Biochemist: Let's start with the sequences. The target is an HNH nuclease domain-containing protein from unclassified Paenibacillus, and this may be only one domain of it: MKKSCKYCGRYHDVTVVCASKPPRKKLGNTAAERFRSTSAWKKKSIEIRTRDKGLCQWCLRIVPVRYSFDVEVHHIIKLEADITKALDNSNLITLCKEHHIQADAYEIPIKELQTIVKGMAV
The binder is a 69-residue minibinder, and this is the starting design: QSEIMRKEFRKRFKRRVQTMQDNNEKAYEKLRKGGNEKMAQKIDELFQRAMELAMRRFLKIMEELRRRQ

This is the structural model for those sequences.
């Protein structure tokens, strides 16, 4: 499908990225992405999943209770906010993808996640 | 070989858990919508306790399978 391009005004295929399109600000190869590829993080992530029994810790605390095994390890205080907490057990919690997204959006408050981790046996 | 057995056991356990919690959610919602909120909370509490025991047994079996190699 071809249309007049809103960036250059020329007629070309809408699936082709126009050379005149302003660059998007993308953080695709950020320090956070590099950190998550490190062996230290991969090892810590396994440790946290083992602590959390491979289950989303938010799902265990809702009614009716859920047991979700499709999980990721979430930084309660984000890497961009404080890199010094990146490997702290108290700053890490296992969440399913749905609740990970909600935590990133602060729909699940940081303090509630911190309370869950504080109540765990080390 | 023993790693294959552990992965298959884990997969079967996850599927069984999914079935049980779906049944619990249906029972919970039926009671709640019928006005039996205290009973709904009670069955969810009983389910959670049963699942805590099931998880404990599951983790013990997984460790035993790892030790036997």
């Amino acid at each position: 499908m071809k249309k007049s391009c809103k960036y250059c005004g020329r007629y070309h295929d809408v699936t082709v990225v126009c050379a005149s399109k302003p660059p998007r600000k993308k953080l695709g190869n950020t320090a956070a992405e590099r950190f998550r590829s490190t062996s230290a993080w991969k090892k810590k992530s396994i440790e946290i999943r083992t602590r959390d029994k491979g289950l989303c810790q938010w799902c265990l605390r809702i009614v009716p209770v859920r047991y979700s095994f499709d999980v990721e390890v979430h930084h309660i205080i984000k890497l961009e906010a404080d890199i010094t907490k990146a490997l702290d057990n108290s700053n890490l919690i296992t969440l399913c993808k749905e609740h990970h997204i909600q935590a990133d959006a602060y729909e699940i408050p940081i303090k509630e996640l911190q309370t869950i981790v504080k109540g765990m046996a080390v | 070989q023993s790693e294959i057995m552990r992965k298959e056991f884990r997969k079967r356990f996850k599927r069984r858990v999914q079935t049980m919690q779906d049944n619990n959610e249906k029972a919970y919602e039926k009671l709640r919508k019928g006005g039996n909120e205290k009973m709904a909370q009670k069955i969810d509490e009983l389910f959670q306790r049963a699942m805590e025991l099931a998880m404990r047994r599951f983790l013990k079996i997984m460790e035993e399978l790892r030790r036997r190699q």
Where does it sit?

Structural biologist: On a patch built mostly from loops, with the target's K53, L55, V63, P64, V65, R66, Y67 and F69, plus L60 from a helix. Two binder helices cover it. From helix 1, F13, K14 and V17 pack near the target's F69, Q21 hydrogen-bonds to the backbone of Y67, E25 pairs with R66, and Y28 rests on V63 and P64. From helix 2, D44 meets P64 and V65, F47 and M51 reach Y67, M55 covers L55 and F69, and L59 lies on K53. Structures and binding outcomes here all come from computation; nobody has measured them.

Biochemist: Take D44I with L59Q. Does the pair improve the binder's predicted affinity for the target?

Structural biologist: No, predicted affinity drops, and by a lot, so the starting design remains the best design so far. D44 touches the target's P64 and its side chain hydrogen-bonds to the backbone of V65; L59 packs on K53. With both replaced, the model finds no placement it trusts. Isoleucine's side chain cannot make that hydrogen bond, which may contribute, but L59Q changed too.

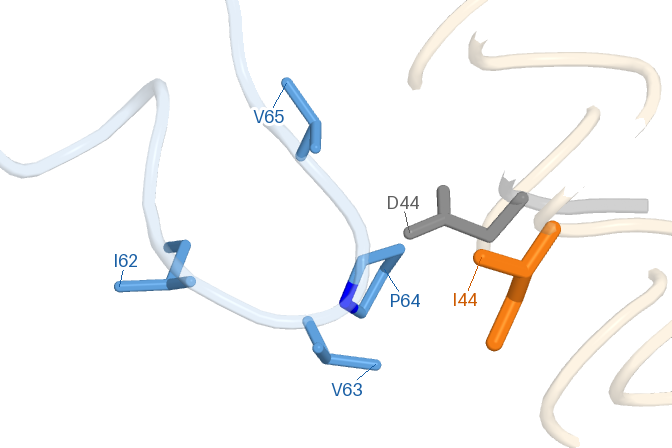
Close-up of D44I, with the old side chain in gray, the new one in orange and the target's I62, V63, P64 and V65 in blue. Here and below, any dashes link polar atoms that lie close in one sampled model; the text counts only contacts that most of the models share.

Biochemist: Now Q21M and E52L on that same design. Is the variant a worse binder than the best design so far?

Structural biologist: Yes, it is predicted to bind far worse, and it is set aside. Q21's side chain hydrogen-bonds to the backbone of the target's Y67, while E52 has no steady contact with the target. The variant again has no reliable predicted pose. M21 cannot keep the hydrogen bond, and L52 swaps a charge for a greasy side chain; the pair doesn't show which matters.

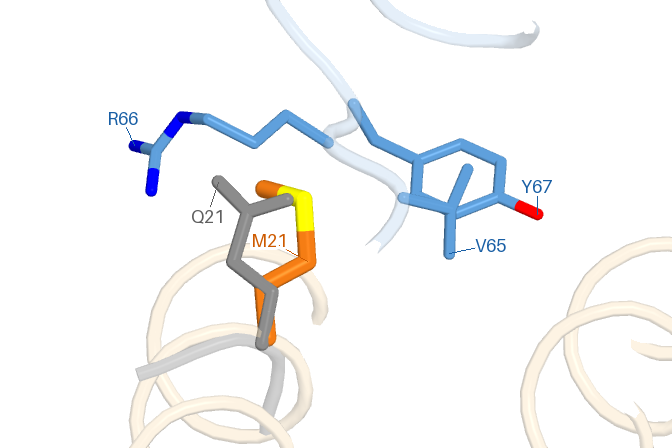
Close-up of Q21M, laid onto the earlier design's pose, with the target's V65, R66 and Y67.

Biochemist: What about D44N together with M55I? Does that make it a weaker binder?

Structural biologist: Not weaker; far stronger, by prediction. This variant becomes the best design so far. N44 keeps both of D44's contacts, the packing on the target's P64 and the hydrogen bond to the backbone of V65. I55 still covers L55 and F69 and now reaches Y67 as well, while Q48 gains contact with V65. Losing a negative charge at 44 may help, but the two replacements can't be separated.

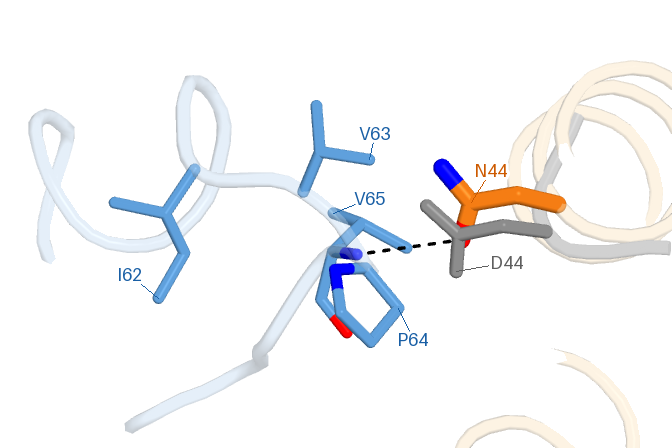
Close-up of D44N, with the target's I62, V63, P64 and V65.

Biochemist: Building on that, E29V and I55F. Do they improve complementarity at the interface?

Structural biologist: No, predicted binding worsens greatly, and the variant is dropped. E29 only grazes the target's P64, and V29 loses even that. F55 touches the same L55, Y67 and F69 as I55 did, yet the binder's V17 loses its contact with Y67. The larger aromatic ring may crowd its neighbors, though E29V could share the blame.

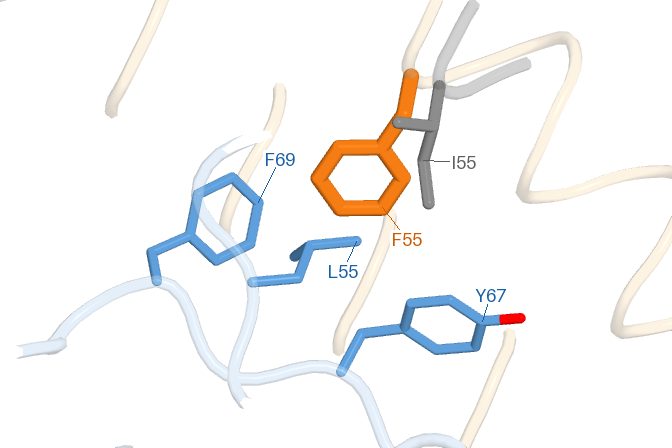
Close-up of I55F, with the target's L55, Y67 and F69.

Biochemist: F13W with N44A, then. Does this pair reduce the predicted affinity?

Structural biologist: Yes, affinity is predicted to fall sharply, so the best design so far is unchanged. F13 packs on the target's F69, and N44 holds P64 and the backbone of V65. The variant gives no dependable pose, so its new contacts can't be read. Alanine has no polar group to replace N44's hydrogen bond, a plausible cost, but the bulkier W13 may also hurt.

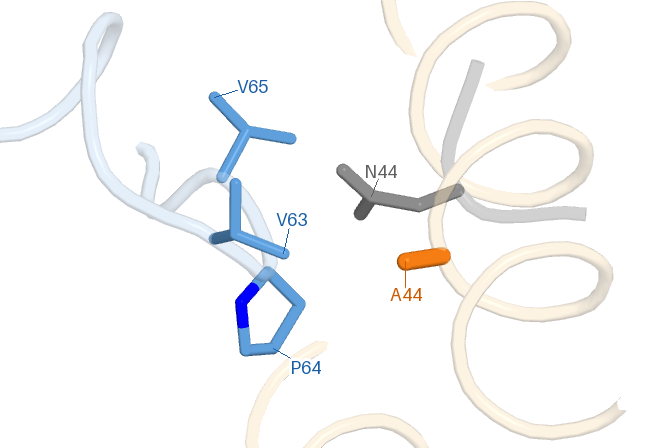
Close-up of N44A, with the target's V63, P64 and V65.

Biochemist: Q21M comes back, this time with Q48M. Does the pair weaken or strengthen the predicted grip?

Structural biologist: Neither; the predicted grip is essentially unchanged, and the variant isn't carried forward. Q21 packs on the target's R66 and hydrogen-bonds to the backbone of Y67. M21 gives up the hydrogen bond but packs on both residues, and M48 stays on V65 as Q48 did. The added nonpolar contact may offset the lost polar one. In this design, at least, Q21M need not be ruinous.

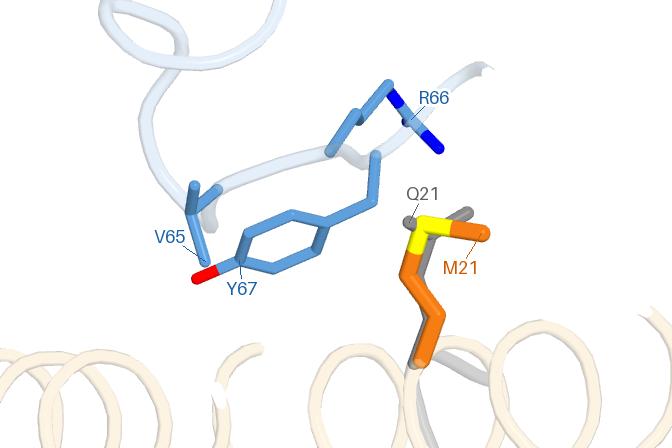
Close-up of Q21M, with the target's V65, R66 and Y67.

Biochemist: Next, V17G and I55F. Does predicted affinity improve?

Structural biologist: No, it drops steeply, and the variant is rejected. V17 packs on the target's Y67 and F69, and I55 on L55, Y67 and F69. With both changed, no pose is convincing. Glycine has no side chain to fill V17's place, and it tends to loosen a helix, so it may well contribute. F55 is again part of a failing pair.

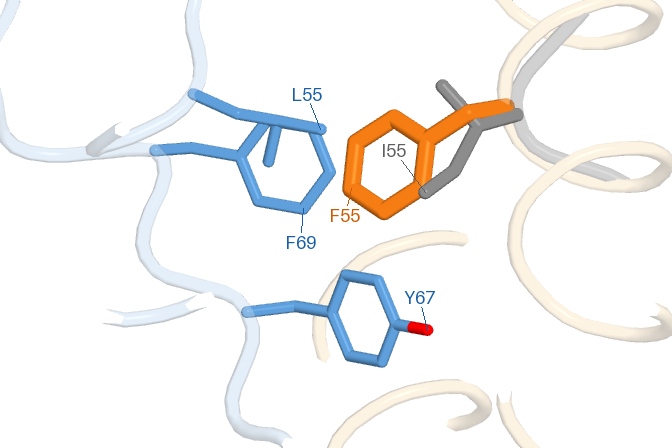
Close-up of I55F, laid onto the earlier design's pose, with the target's L55, Y67 and F69.

Biochemist: Q48M with I55V: is this a worse binder than the best design so far?

Structural biologist: No, it is predicted to bind about the same, so nothing is carried forward. M48 keeps Q48's contact with the target's V65. V55 is smaller than I55 and keeps only L55, losing Y67 and F69. Elsewhere, the binder's R10 gains a hydrogen bond to the backbone of F69, which may make up for some of that loss.

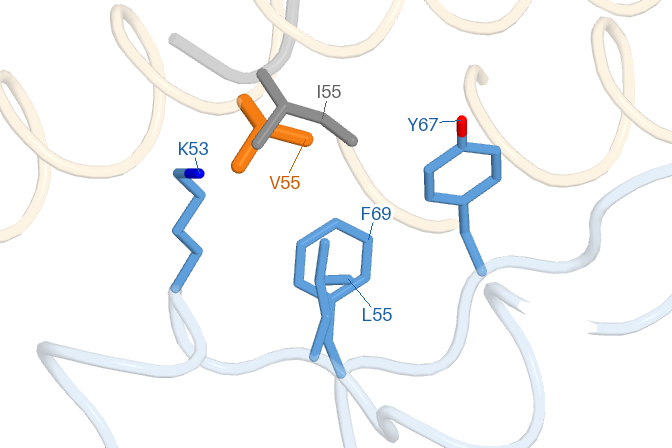
Close-up of I55V, with the target's K53, L55, Y67 and F69.

Biochemist: And E25N with L59M? Does the change make a weaker binder?

Structural biologist: Yes, a much weaker one by prediction, and the best design so far stands. E25 packs on the target's P64 and forms a salt bridge with R66. N25 has no charge to pair with R66 and makes only glancing contact with P64 and V65. M59 still packs on K53, but V17 loses Y67. The contacts don't settle which replacement does the damage.

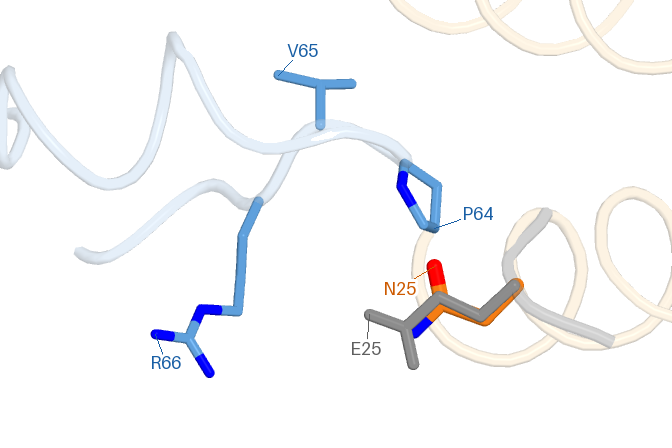
Close-up of E25N, with the target's P64, V65 and R66.

Biochemist: Same position, different residue: E25S, with Y28F. Does it improve complementarity?

Structural biologist: No, predicted binding is unchanged, and the variant is not adopted. S25 trades the salt bridge for a hydrogen bond to the target's R66 and gives up P64. F28 packs on V63 and P64 just as Y28 did, so the tyrosine's hydroxyl seems dispensable here. Losing the charge at 25 therefore doesn't, by itself, explain the E25N result.

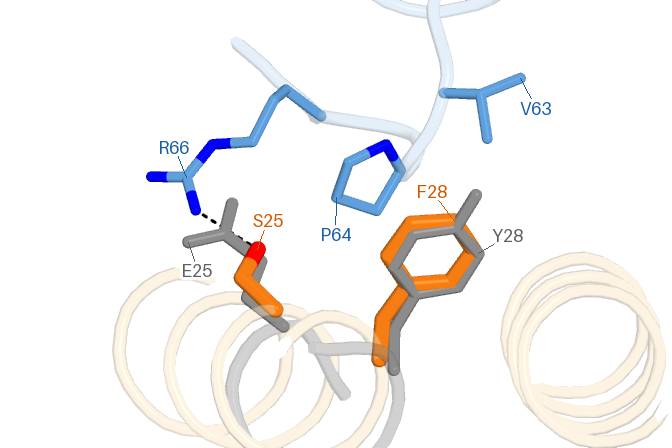
Close-up of Y28F and E25S, with the target's V63, P64 and R66.

Biochemist: K14M and F47R. Do they reduce the predicted affinity?

Structural biologist: Yes, affinity seems to decrease greatly, so neither is kept. K14 packs on the target's F69 and forms a salt bridge with D70; F47 packs on V65 and Y67. The variant has no pose worth reading. R47 would put a charge where an aromatic ring met nonpolar surface, a likely problem, while M14 gives up the charge that paired with D70.

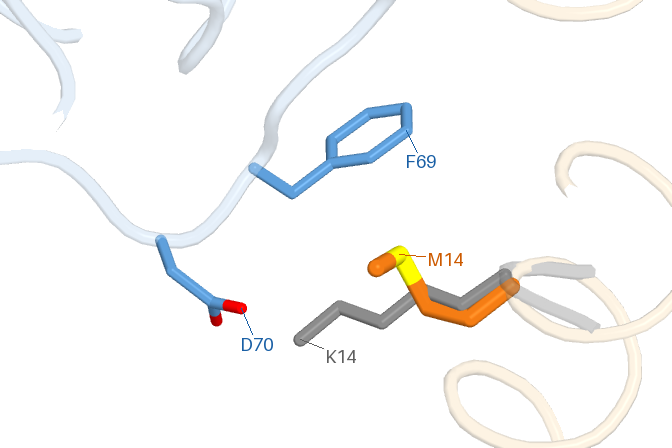
Close-up of K14M, laid onto the earlier design's pose, with the target's F69 and D70.

Biochemist: F47H with L59R: weaker or stronger grip?

Structural biologist: Weaker, by prediction, though not as drastically, and the best design so far holds. H47 hardly meets the target's V65 and Y67, where F47 packed firmly. R59 keeps K53 and adds a hydrogen bond to its backbone. Meanwhile K14 loses F69, V17 loses Y67 and Q48 loses V65. Histidine is smaller and more polar than phenylalanine, which may explain the thinner contact.

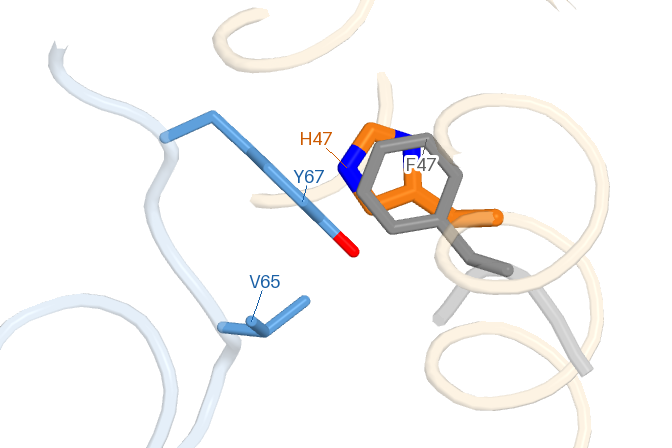
Close-up of F47H, with the target's V65 and Y67.

Biochemist: Would Q21N plus N44Y improve the predicted affinity?

Structural biologist: No, it falls heavily, and the variant goes no further. N21 keeps the hydrogen bond to the backbone of the target's Y67 and packs on R66 and Y67. Y44 packs on V65 but loses P64 and the hydrogen bond to V65's backbone. Q48 also loses V65, despite new contacts from Q18 to R66 and F58 to F69. The loss at 44 is the clearer suspect, though not an isolated one.

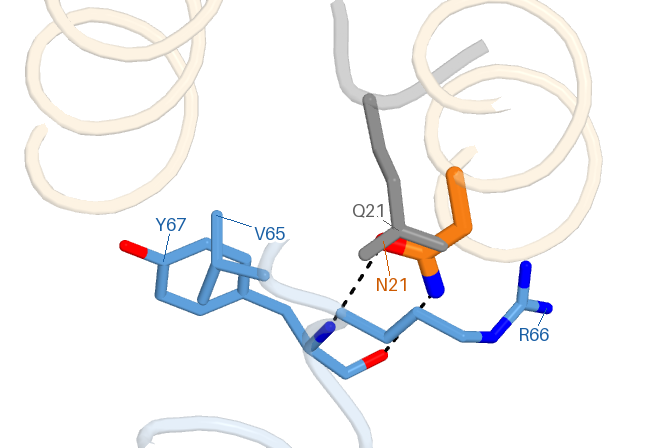
Close-up of Q21N, with the target's V65, R66 and Y67.

Biochemist: E52D and I55V. Is the result a worse binder?

Structural biologist: No, it is predicted to bind better, and it becomes the best design so far. E52 had no steady contact, whereas D52 hydrogen-bonds to the target's Y67. V55 keeps L55 and Y67 but gives up F69. Q48 gains two hydrogen bonds, from its side chain to the backbone of L60 and from its own backbone to Y67, while V17 loses Y67. The new polar contacts may outweigh the lost packing.

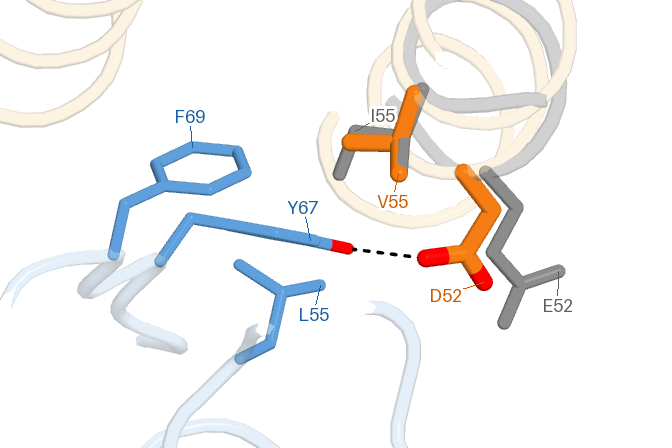
Close-up of I55V and E52D, with the target's L55, Y67 and F69.

Biochemist: From this design, Q48E and F58L. A weaker binder?

Structural biologist: Yes, weaker by prediction, so the two are discarded. E48 still packs on the target's V65 and keeps its backbone hydrogen bond to Y67, but the side chain's bond to the backbone of L60 is gone. L58 just brushes F69, which F58 did not steadily touch. The lost hydrogen bond may matter, although F58L remains a possible cause.

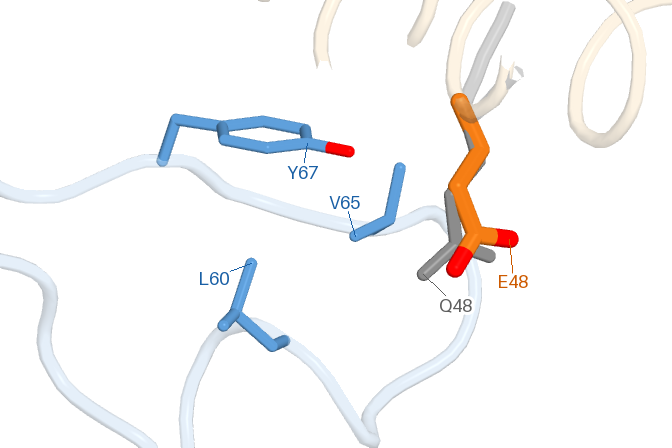
Close-up of Q48E, with the target's L60, V65 and Y67.

Biochemist: F13L with Q21Y: better complementarity?

Structural biologist: No, predicted binding worsens severely, and the best design so far is unaltered. F13 packs on the target's F69, and Q21 on R66 with a hydrogen bond to the backbone of Y67. No trustworthy pose emerges for the variant. Tyrosine is much bulkier than glutamine and may not fit, but F13 also lost its ring.

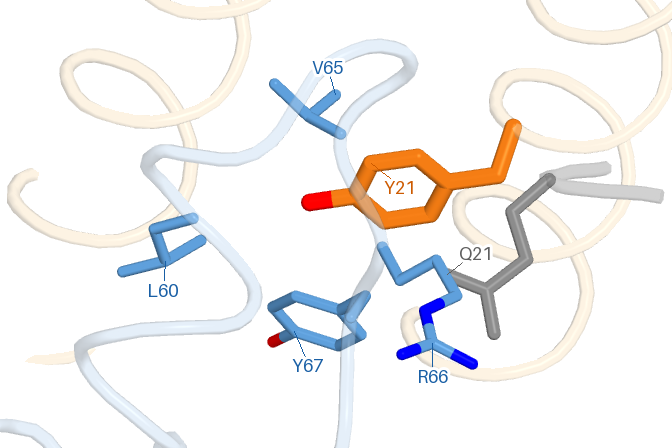
Close-up of Q21Y, with the target's L60, V65, R66 and Y67.

Biochemist: F13M and Q21E. Is predicted affinity reduced?

Structural biologist: Yes, substantially, and neither replacement is retained. E21 keeps Q21's contacts and adds a salt bridge with the target's R66, but M13 scarcely reaches F69. R10 gains F69's backbone and D70, and D52 packs on Y67, while F47 loses Y67 and L59 loses K53. Weaker contact at 13 may be part of the cost; an extra salt bridge clearly doesn't rescue the pair.

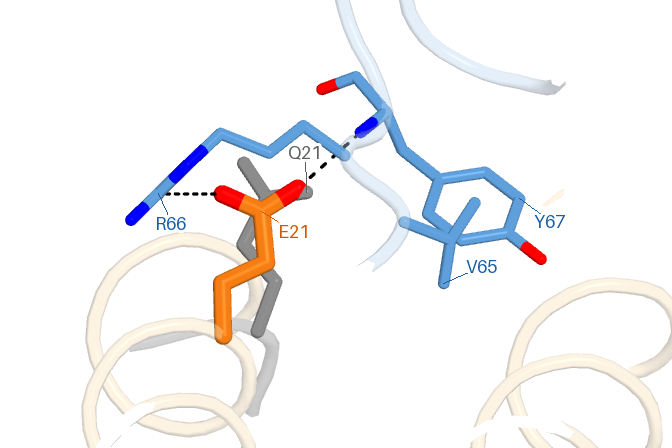
Close-up of Q21E, with the target's V65, R66 and Y67.

Biochemist: F13L with N44D. Weaker or stronger?

Structural biologist: Weaker, by prediction, so the best design so far remains in place. L13 still packs on the target's F69, and D44 keeps both P64 and the hydrogen bond to the backbone of V65. The listed contacts therefore don't explain the drop. The restored negative charge at 44 or the missing ring at 13 could be responsible.

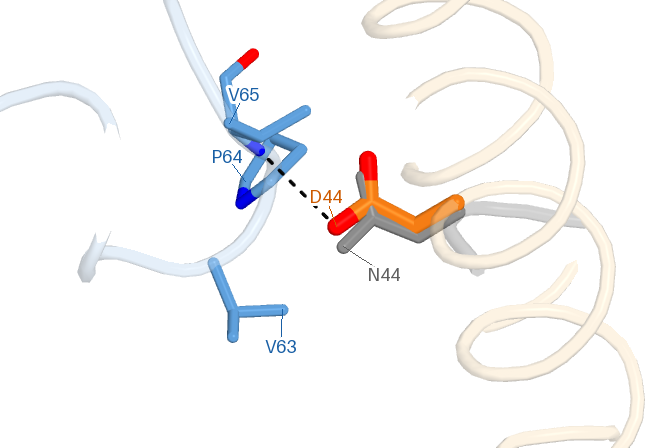
Close-up of N44D, with the target's V63, P64 and V65.

Biochemist: So which design finishes on top?

Structural biologist: The one carrying D44N, E52D and M55V, the last reached by way of isoleucine. It is predicted to bind far better than the starting design: QSEIMRKEFRKRFKRRVQTMQDNNEKAYEKLRKGGNEKMAQKINELFQRAMDLAVRRFLKIMEELRRRQ

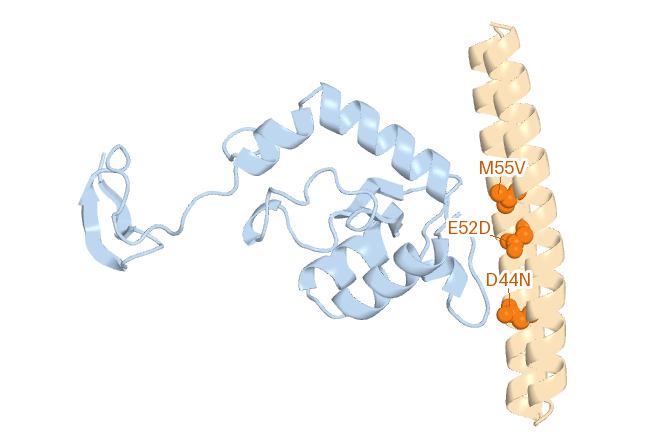
The whole final complex, with the target in pale blue, the binder in pale orange and the side chains that differ from the start as orange spheres.

Biochemist: What does this target want from a binder, then?

Structural biologist: The predictions favor an aromatic, nonpolar face with a few well-placed polar groups. At 13, keep phenylalanine against the target's F69; tryptophan, leucine and methionine all appear only in losing pairs. At 47, phenylalanine suits V65 and Y67, and both polar replacements, arginine and histidine, come with losses. At 44, asparagine looks best: aspartate makes the same contacts but sits in the weaker design each time, and isoleucine, alanine and tyrosine all accompany large drops.

At 55, favor a compact branched side chain, valine or isoleucine, and avoid phenylalanine, which fails in both pairs. At 52, aspartate looks promising through Y67, and leucine is a risk. At 48, glutamine gives useful hydrogen bonds; methionine was tolerated before those formed, while glutamate is doubtful.

Some positions are less clear. At 21, glutamine is the safe choice, with methionine tolerated in one pair and not in another. At 25, serine is tolerated but asparagine is suspect, and at 28 either tyrosine or phenylalanine serves. V17, K14 and L59 are best left alone, since every pair that changes them loses. Because every variant changes two residues, these are leanings to test one replacement at a time.